# Fitting a minibinder to a bacterial DsrE family protein

The site on this bacterial DsrE family protein poses a problem of mixed chemistry. Acidic and basic side chains lie among nonpolar groups and exposed backbone, spread over helices, strands and loops. A binder must cover the nonpolar surface while supplying partners for the polar groups it takes away from water.

Target sequence: MTASKPEKLLIVWTSGDKDVAINMVFMYARNSMLKGWWDEVTLLIWGPSTNLLVQDEELKVGLKEVQDAGVRVVACKRCAENYGVVPQMESLGAEVIYSGEFLTDWIKSEEKYITF

Starting minibinder, 86 residues: QVVYNANTPKYMIFAALRRALRLLREARENPEGAAEREAEAREILRGLGLSEGQIEELRRMRDNYAQYLRGREMLKRNARAPHLNQ

Modelled complex:
């Protein structure tokens, strides 16, 4: 007998809108972990959100709070390379990986995801 | 053998906690296989550095939200994972 499968969520954060980042993405990711709505939450930073994050100190603080809640943070390597910010993303504690394969595997596994 | 220490990412530590507490809940809810689930949960919690007393305290809790927050508190005071307080 094994435990039931953990309930996992992938939050794909694309939006370059700071209000979306604070009031939707970070809020939901953090609360999902702390309130137990999901067993595991991964935040994928993909597209314009990459550039938004590296330019904004308030968002860097918010990301730290998200990580402190236990959220796994993954960043698109190609996006970070295109913006010239790979070291910055790594310094923020993000796993900088090729996100296309990661996202494809996630979707094919039929795990849940939501895009902002 | 799972080792949780200062080199283990925070999300893996908290995922392990969540899994162990889920096993304890499922053991309570379904008598079939309960001993195996409880044994697995205790092994995870010991691997996270919790004492037998701390494990028993968590096992007795029935509010899932409070149990998780209490478990997080125990881990943050644990010398094995000091990075949880940074």
């Amino acid at each position: 007998m094994t435990a039931s499968k953990p309930e996992k969520l992938l939050i794909v954060w694309t939006s370059g809108d700071k209000d979306v980042a604070i009031n939707m993405v970070f809020m939901y990711a953090r609360n999902s972990m702390l309130k137990g709505w999901w067993d595991e939450v991964t935040l994928l930073i993909w597209g314009p959100s990459t550039n938004l994050l590296v330019q904004d100190e308030e968002l860097k603080v918010g990301l730290k709070e998200v990580q402190d809640a236990g959220v796994r943070v993954v960043a698109c390597k190609r996006c970070a390379e295109n913006y010239g910010v790979v070291p910055q993303m790594e310094s923020l504690g993000a796993e900088v990986i090729y996100s296309g394969e990661f996202l494809t595997d996630w979707i094919k596994s039929e795990e849940k995801y939501i895009t902002f | 053998q799972v080792v949780y220490n200062a080199n283990t990412p925070k999300y893996m530590i908290f995922a392990a906690l969540r899994r162990a507490l889920r096993l304890l809940r499922e053991a309570r809810e379904n008598p079939e296989g309960a001993a195996e689930r409880e044994a697995e949960a205790r092994e995870i919690l010991r691997g996270l550095g919790l004492s037998e007393g701390q494990i028993e305290e968590l096992r007795r809790m029935r509010d899932n939200y409070a149990q998780y927050l209490r478990g997080r508190e125990m881990l943050k005071r644990n010398a094995r994972a000091p990075h949880l307080n940074q």

All structures and binding outcomes here are computational estimates, and none has been measured. The starting design meets the target mainly through helices 1 and 4. It serves as the first running best, and each step is made from, and compared with, the running best at that point.

## 1. p.Glu26Phe

The predicted effect of p.Glu26Phe is negative. In binder helix 1, Glu26 rests against target Ala3. The phenylalanine keeps that contact and reaches target Met1, while binder Arg22 also meets Ala3. The added contacts do not explain the setback, although packing against a potentially mobile chain end may be worth little. The edit is dropped.

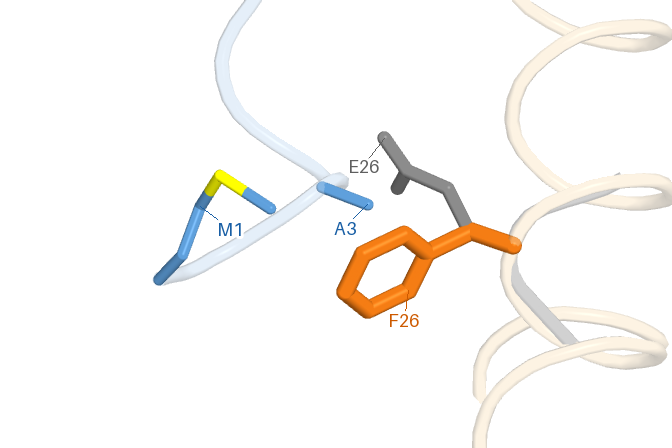
Close-up of p.Glu26Phe with the old binder laid onto the new pose, showing the old side chain in gray, the new one in orange, and target Met1 and Ala3 in blue. Dashes in these pictures mark polar contacts in a single prediction; the text follows the consensus of the predictions, so the two can differ.

## 2. p.Tyr11Asp, p.Phe14Trp and p.Arg72His

Together, p.Tyr11Asp, p.Phe14Trp and p.Arg72His have a strongly negative predicted effect. In the running best, Tyr11 and Phe14 of helix 1 lie against target Arg72 and Gly70, respectively. The binder's own Arg72, in helix 4, hydrogen-bonds to the backbone of target Asp68 and Ala69.

The variant cannot be placed reliably on the target. Losing the ring at position 11 or crowding position 14 could be responsible, but the edits cannot be separated, and none is kept.

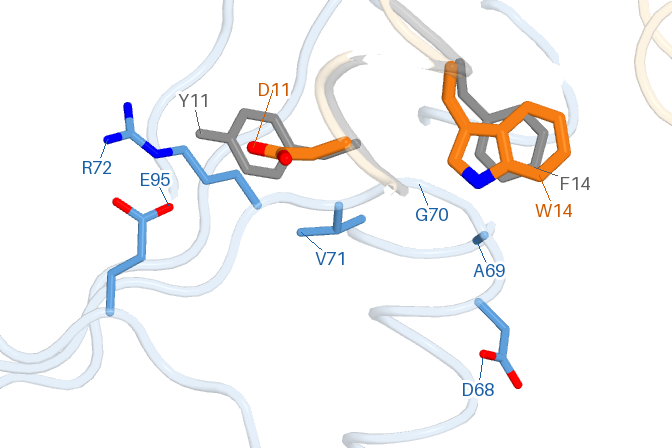
The edits p.Tyr11Asp and p.Phe14Trp, laid onto the earlier pose near target Gly70, Arg72 and Glu95.

## 3. p.Arg22Glu, p.Glu32Thr and p.Arg37Phe

For p.Arg22Glu, p.Glu32Thr and p.Arg37Phe, the predicted effect is large and negative. Arg22 of helix 1 forms a salt bridge with target Asp39 and a hydrogen bond to the backbone of target Lys5. Binder Glu32, in a loop, has no stable contact, and Arg37 of helix 2 only grazes the target's amino terminus.

No dependable pose emerges. Charge reversal beside Asp39 is the likeliest cause, though this step does not isolate it. The running best stands.

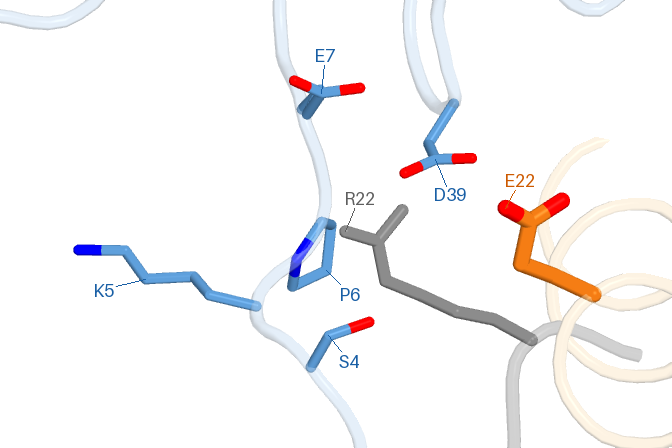
The edit p.Arg22Glu beside target Lys5, Glu7 and Asp39.

## 4. p.Arg22Tyr

On its own, p.Arg22Tyr has a strongly negative predicted effect. Tyrosine is large and can donate a hydrogen bond, but it cannot replace arginine's salt bridge to target Asp39, and the binder's placement becomes uncertain. Bulk and polarity apparently do not suffice here, so Arg22 stays.

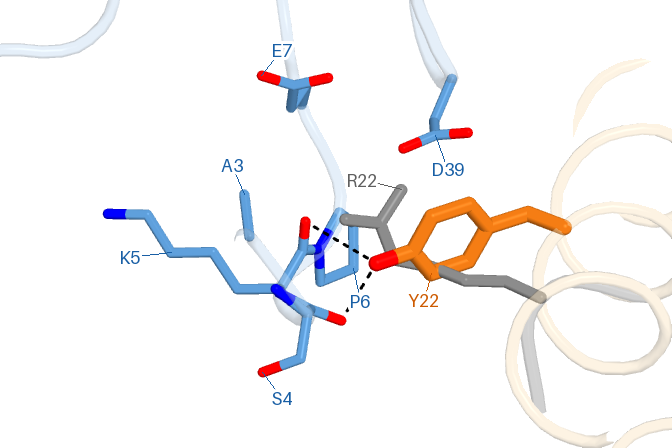
The edit p.Arg22Tyr with target Ala3 through Glu7 and Asp39.

## 5. p.Leu23Pro

The edit p.Leu23Pro is predicted to be roughly neutral. Neither residue at this helix 1 position holds a steady target contact, but the surroundings shift. Binder Arg19 gains a salt bridge to target Glu40, and Arg18 a hydrogen bond to the target Leu34 backbone. Among the losses, binder Ala15 leaves target Glu40 and Glu26 leaves target Ala3.

Proline usually strains a helix, so gains may be offsetting costs. The edit is not carried forward.

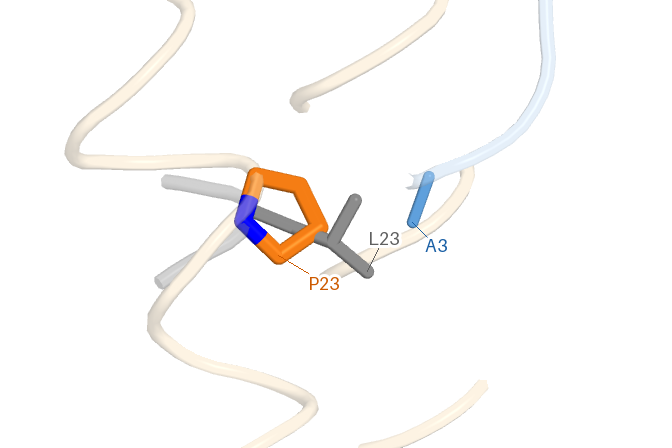
The edit p.Leu23Pro near target Ala3, with the old binder laid onto the new pose.

## 6. p.Arg18Lys, p.Arg22Lys and p.Gln86Ala

Combining p.Arg18Lys, p.Arg22Lys and p.Gln86Ala leaves the prediction essentially unchanged. In helix 1, Lys18 preserves arginine's hydrogen bond to the target Met33 backbone and adds another to that of Trp38. Lys22 retains the links to target Asp39 and Lys5. The binder's last residue bonds to target Lys64 through its backbone, which alanine also supplies.

The result suggests that positive charge at position 22 matters more than arginine's particular shape. The running best is unchanged.

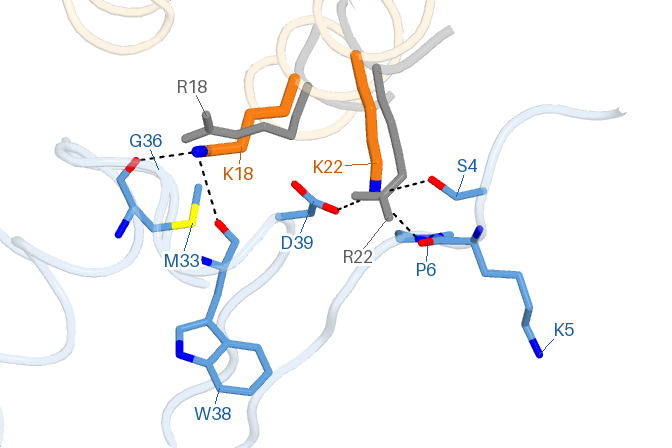
The edits p.Arg22Lys and p.Arg18Lys with target Lys5, Met33, Trp38 and Asp39.

## 7. p.Tyr68Arg

With p.Tyr68Arg, the predicted effect is negative. Tyr68 of helix 4 covers target Leu34, whereas arginine lies against target Gly36. Binder Tyr65 also leaves Leu34, and Tyr11 and Gln86 lose hydrogen bonds. Binder Arg18 gains bonds to the target backbone, but these apparently fail to compensate. Nonpolar Leu34 probably suits a ring better than a charged group, and Tyr68 is retained.

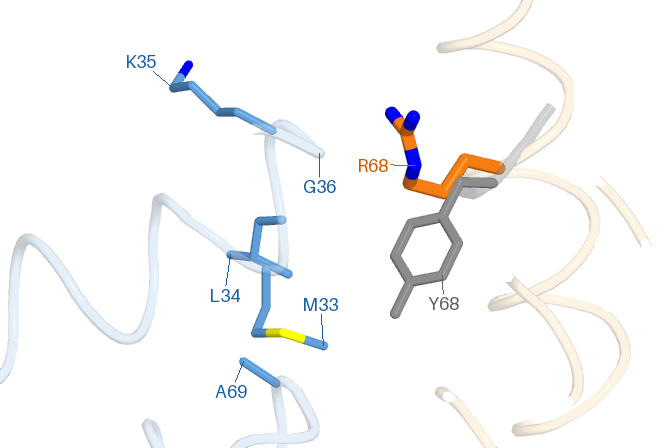
The edit p.Tyr68Arg near target Met33, Leu34, Gly36 and Ala69.

## 8. p.Arg22Asp

A strongly negative predicted effect follows from p.Arg22Asp. A short acidic side chain replaces the partner of target Asp39, and no trustworthy pose results. Repulsion is plausible, but uncharged tyrosine also fares badly while lysine is tolerated, so loss of the positive charge is the more general explanation. The edit is discarded.

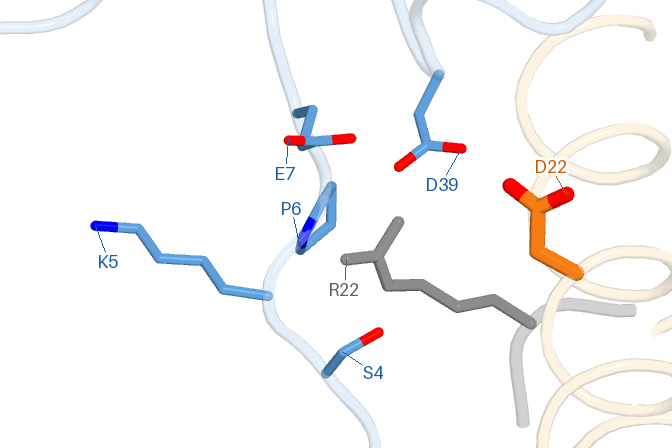
The edit p.Arg22Asp beside target Lys5, Glu7 and Asp39.

## 9. p.Arg22Pro and p.Leu23Tyr

The pair p.Arg22Pro and p.Leu23Tyr has a large negative predicted effect. Proline offers neither a charge for target Asp39 nor a donor for the target Lys5 backbone, and it may distort helix 1. Binder Leu23 has no regular contact to lose. The complex cannot be modelled with confidence, and earlier steps point to position 22 without clearing the tyrosine. Neither edit is kept.

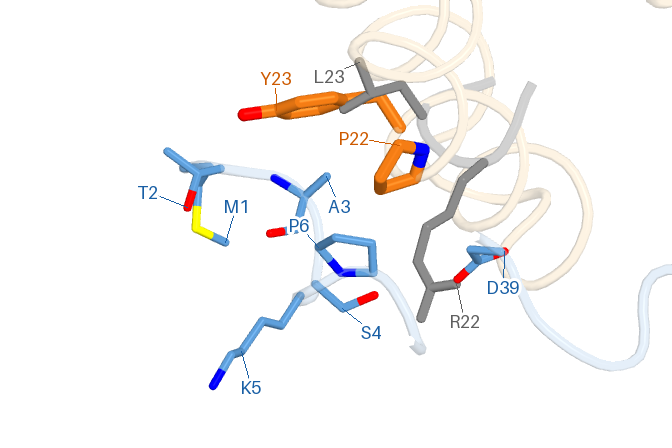
The edits p.Arg22Pro and p.Leu23Tyr, laid onto the earlier pose near target Met1 through Pro6 and Asp39.

## 10. p.Tyr11Trp

The predicted effect of p.Tyr11Trp is strongly positive. Tyrosine at this helix 1 position leans on target Arg72 and hydrogen-bonds to it. Tryptophan keeps the packing, extends it to target Glu40 and hydrogen-bonds to target Glu95. The larger indole appears to suit these strand residues, offering a broad face to their side chains and an NH to a carboxylate.

Elsewhere, binder Arg19 settles against target Pro6 and Asp39, while the losses include binder Lys10's salt bridge to target Asp68. This variant becomes the running best.

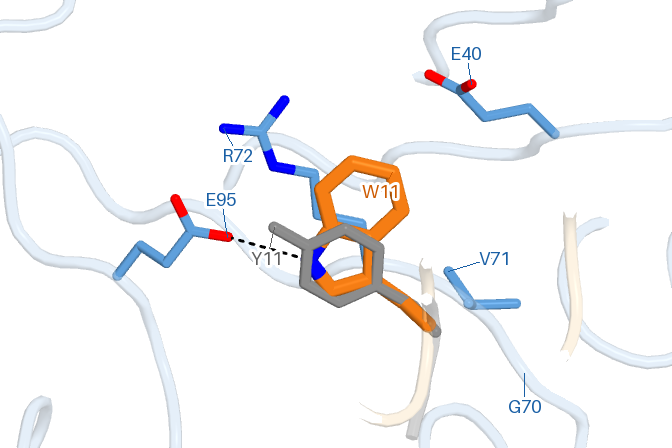
The edit p.Tyr11Trp among target Glu40, Arg72 and Glu95.

## 11. p.Glu32Met, p.Glu36Phe and p.Tyr65Ile

Taken together, p.Glu32Met, p.Glu36Phe and p.Tyr65Ile have a strongly negative predicted effect. Binder Met32 gains a contact with target Met1, but Phe36 of helix 2 only brushes that residue, which Glu36 had lain against. In helix 4, position 65 shifts from target Leu34 to Lys35. Binder Trp11 also loses its contact with target Glu40.

Poorer coverage of Leu34 and Glu40 may outweigh the gains, though no single edit can be blamed. All three are dropped.

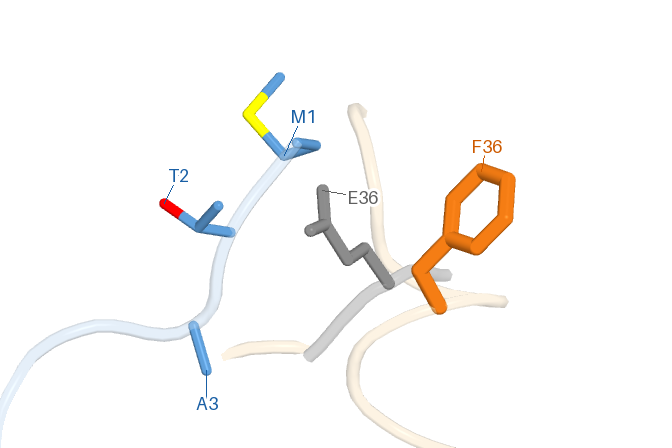
The edit p.Glu36Phe beside target Met1, Thr2 and Ala3.

## 12. p.Ala15Ser, p.Asn64Thr and p.Arg72Ile

For p.Ala15Ser, p.Asn64Thr and p.Arg72Ile, the predicted effect is positive. Ser15 of helix 1 sits against target Glu40, as alanine does. In helix 4, Thr64 makes fuller contact with target Lys35 than asparagine, perhaps helped by its methyl group, while Ile72 gives up arginine's hydrogen bond to the target Asp68 backbone. Binder Lys10 regains its salt bridge to Asp68.

The credit belongs to the set, and all three edits enter the running best.

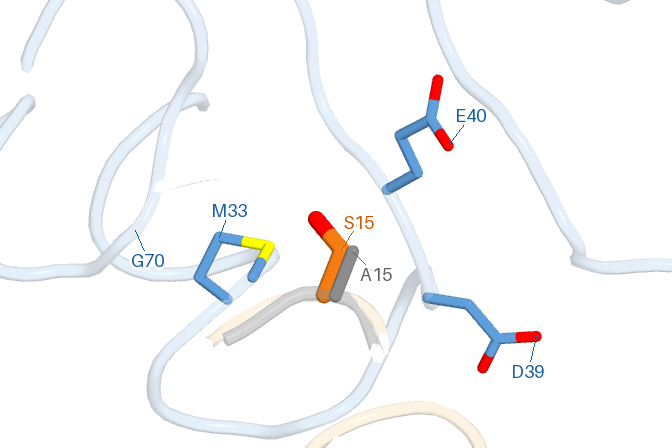
The edit p.Ala15Ser with target Met33, Asp39, Glu40 and Gly70.

## 13. p.Ala79Pro

The predicted effect of p.Ala79Pro is about neutral. Neither alanine nor proline engages the target steadily from this binder loop, and loops often accommodate proline. The running best keeps Ala79.

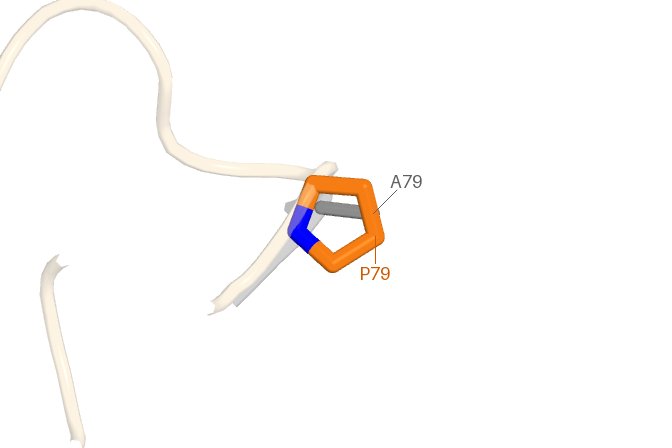
The edit p.Ala79Pro, with no target residue close enough to draw.

## 14. p.Phe14Gly, p.Arg19Glu and p.Arg25Glu

The helix 1 edits p.Phe14Gly, p.Arg19Glu and p.Arg25Glu have a strongly negative predicted effect. Glycine removes the ring covering target Gly70. Glu19 loses arginine's hydrogen bond to the target Ser4 backbone and scarcely reaches Pro6 and Asp39, while position 25 loses a marginal contact with target Gly36. Binder Arg22 also loses a salt bridge to target Glu7.

Added negative charge probably suits this acidic region poorly, and glycine may loosen the helix, but their shares are unknown. The set is rejected.

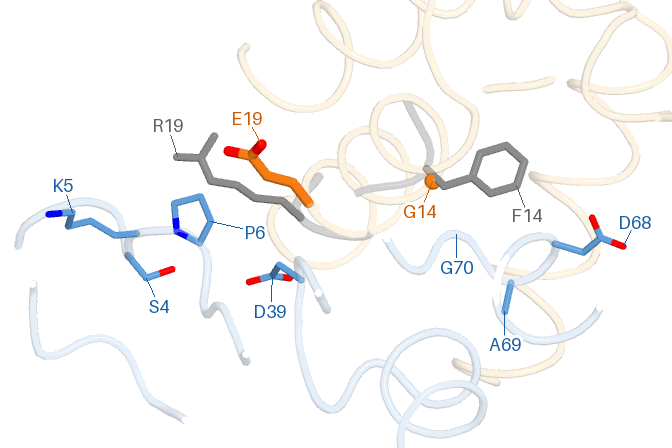
The edits p.Arg19Glu and p.Phe14Gly near target Ser4, Pro6, Asp39 and Gly70.

## 15. p.Tyr65Glu and p.Ala81Phe

Pairing p.Tyr65Glu with p.Ala81Phe gives a positive predicted effect. Glu65 of helix 4 preserves tyrosine's contact with target Leu34 and adds a salt bridge to target Lys35. Glutamate can serve both neighbours because it carries its charge at the end of a short hydrocarbon stem.

Binder loop position 81 has no lasting target contact before or after, so the salt bridge is the likelier explanation, although it is not tested alone. Both edits are carried forward.

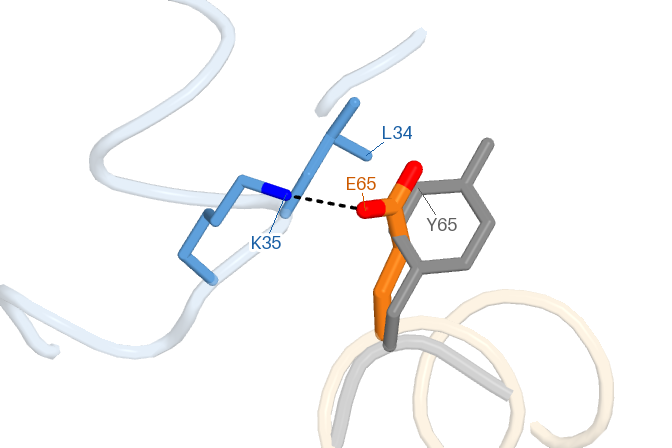
The edit p.Tyr65Glu beside target Leu34 and Lys35.

## 16. p.Phe14Met and p.Arg19Leu

With p.Phe14Met and p.Arg19Leu, the predicted effect is close to neutral. Methionine still covers target Gly70 and also reaches Ala69. Leucine stays against target Asp39 but lacks arginine's contacts with Ser4 and Pro6. New hydrogen bonds, from binder Ser15 to the target Asp39 backbone and between binder Glu40 and target Ser4, may compensate. Position 19 appears not to require a positive charge, but neither edit is adopted.

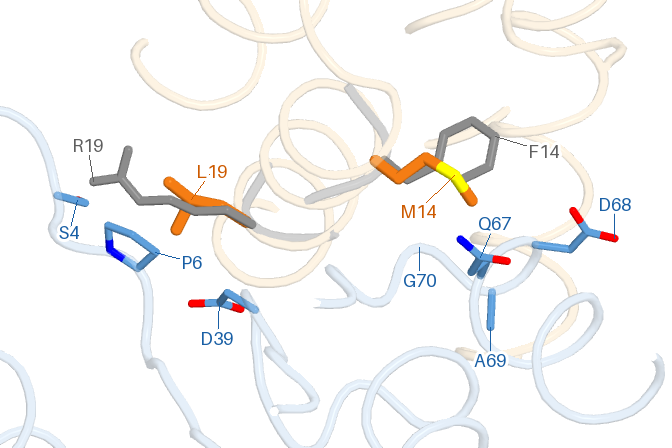
The edits p.Arg19Leu and p.Phe14Met near target Pro6, Asp39, Ala69 and Gly70.

## 17. p.Phe14Lys

The edit p.Phe14Lys leaves the prediction about level. Lysine lies over target Gly70, as phenylalanine does, and hydrogen-bonds to the target Asp68 backbone. Binder Lys10 loses its salt bridge to Asp68, while binder Arg19 and Glu40 gain hydrogen bonds to target Ser4. As with methionine, a long side chain seems able to stand in for the ring. The running best keeps Phe14.

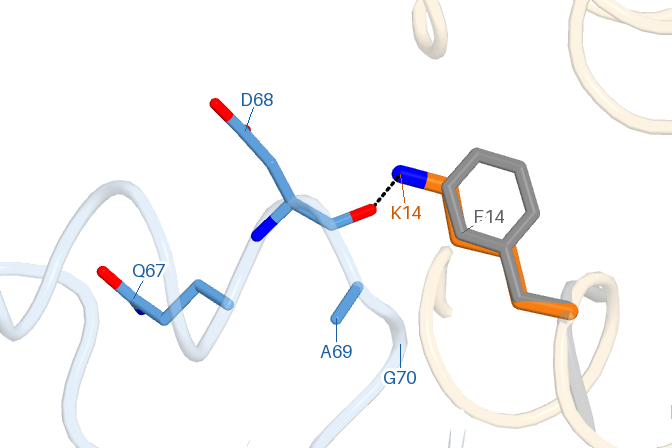
The edit p.Phe14Lys beside target Gln67 through Gly70.

## What the target wants from a binder

The best design overall comes from step 15, and its sequence is: QVVYNANTPKWMIFSALRRALRLLREARENPEGAAEREAEAREILRGLGLSEGQIEELRRMRDTEAQYLRGIEMLKRNARFPHLNQ

It carries p.Tyr11Trp, p.Ala15Ser, p.Asn64Thr, p.Tyr65Glu, p.Arg72Ile and p.Ala81Phe. Their combined predicted effect relative to the start is strongly positive, and the interface is modelled with confidence.

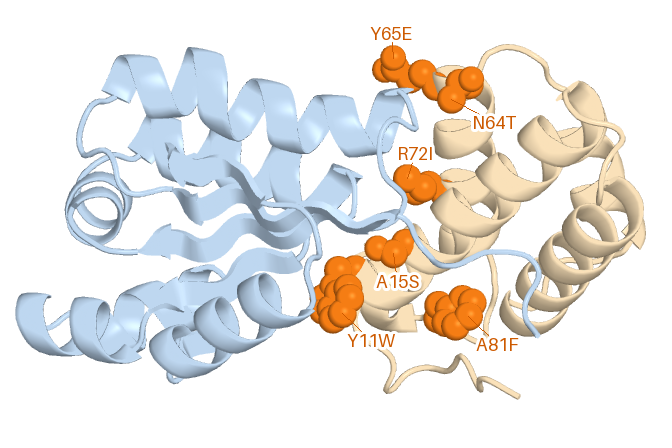
The final complex, with the target in pale blue, the binder in pale orange and side chains that differ from the start as orange spheres.

On helix 1, the predictions favor tryptophan at position 11, against target Glu40, Arg72 and Glu95, and a long, positively charged side chain at position 22, facing target Asp39 and Glu7. Arginine or lysine at position 18 supplies hydrogen bonding to the target backbone. Position 14 accepts phenylalanine, methionine or lysine over target Gly70.

On helix 4, they favor keeping target Leu34 covered, with tyrosine at position 68. Glu65 and Thr64 also appear suited to target Lys35, although their support comes from combined edits.

The predictions argue most clearly against removing the positive charge at position 22. They also disfavor arginine at 68 and, on evidence from grouped edits, acidic residues or glycine at the helix 1 contact positions tried. Extra hydrophobic side chains near the target's amino terminus bring no predicted benefit in these variants.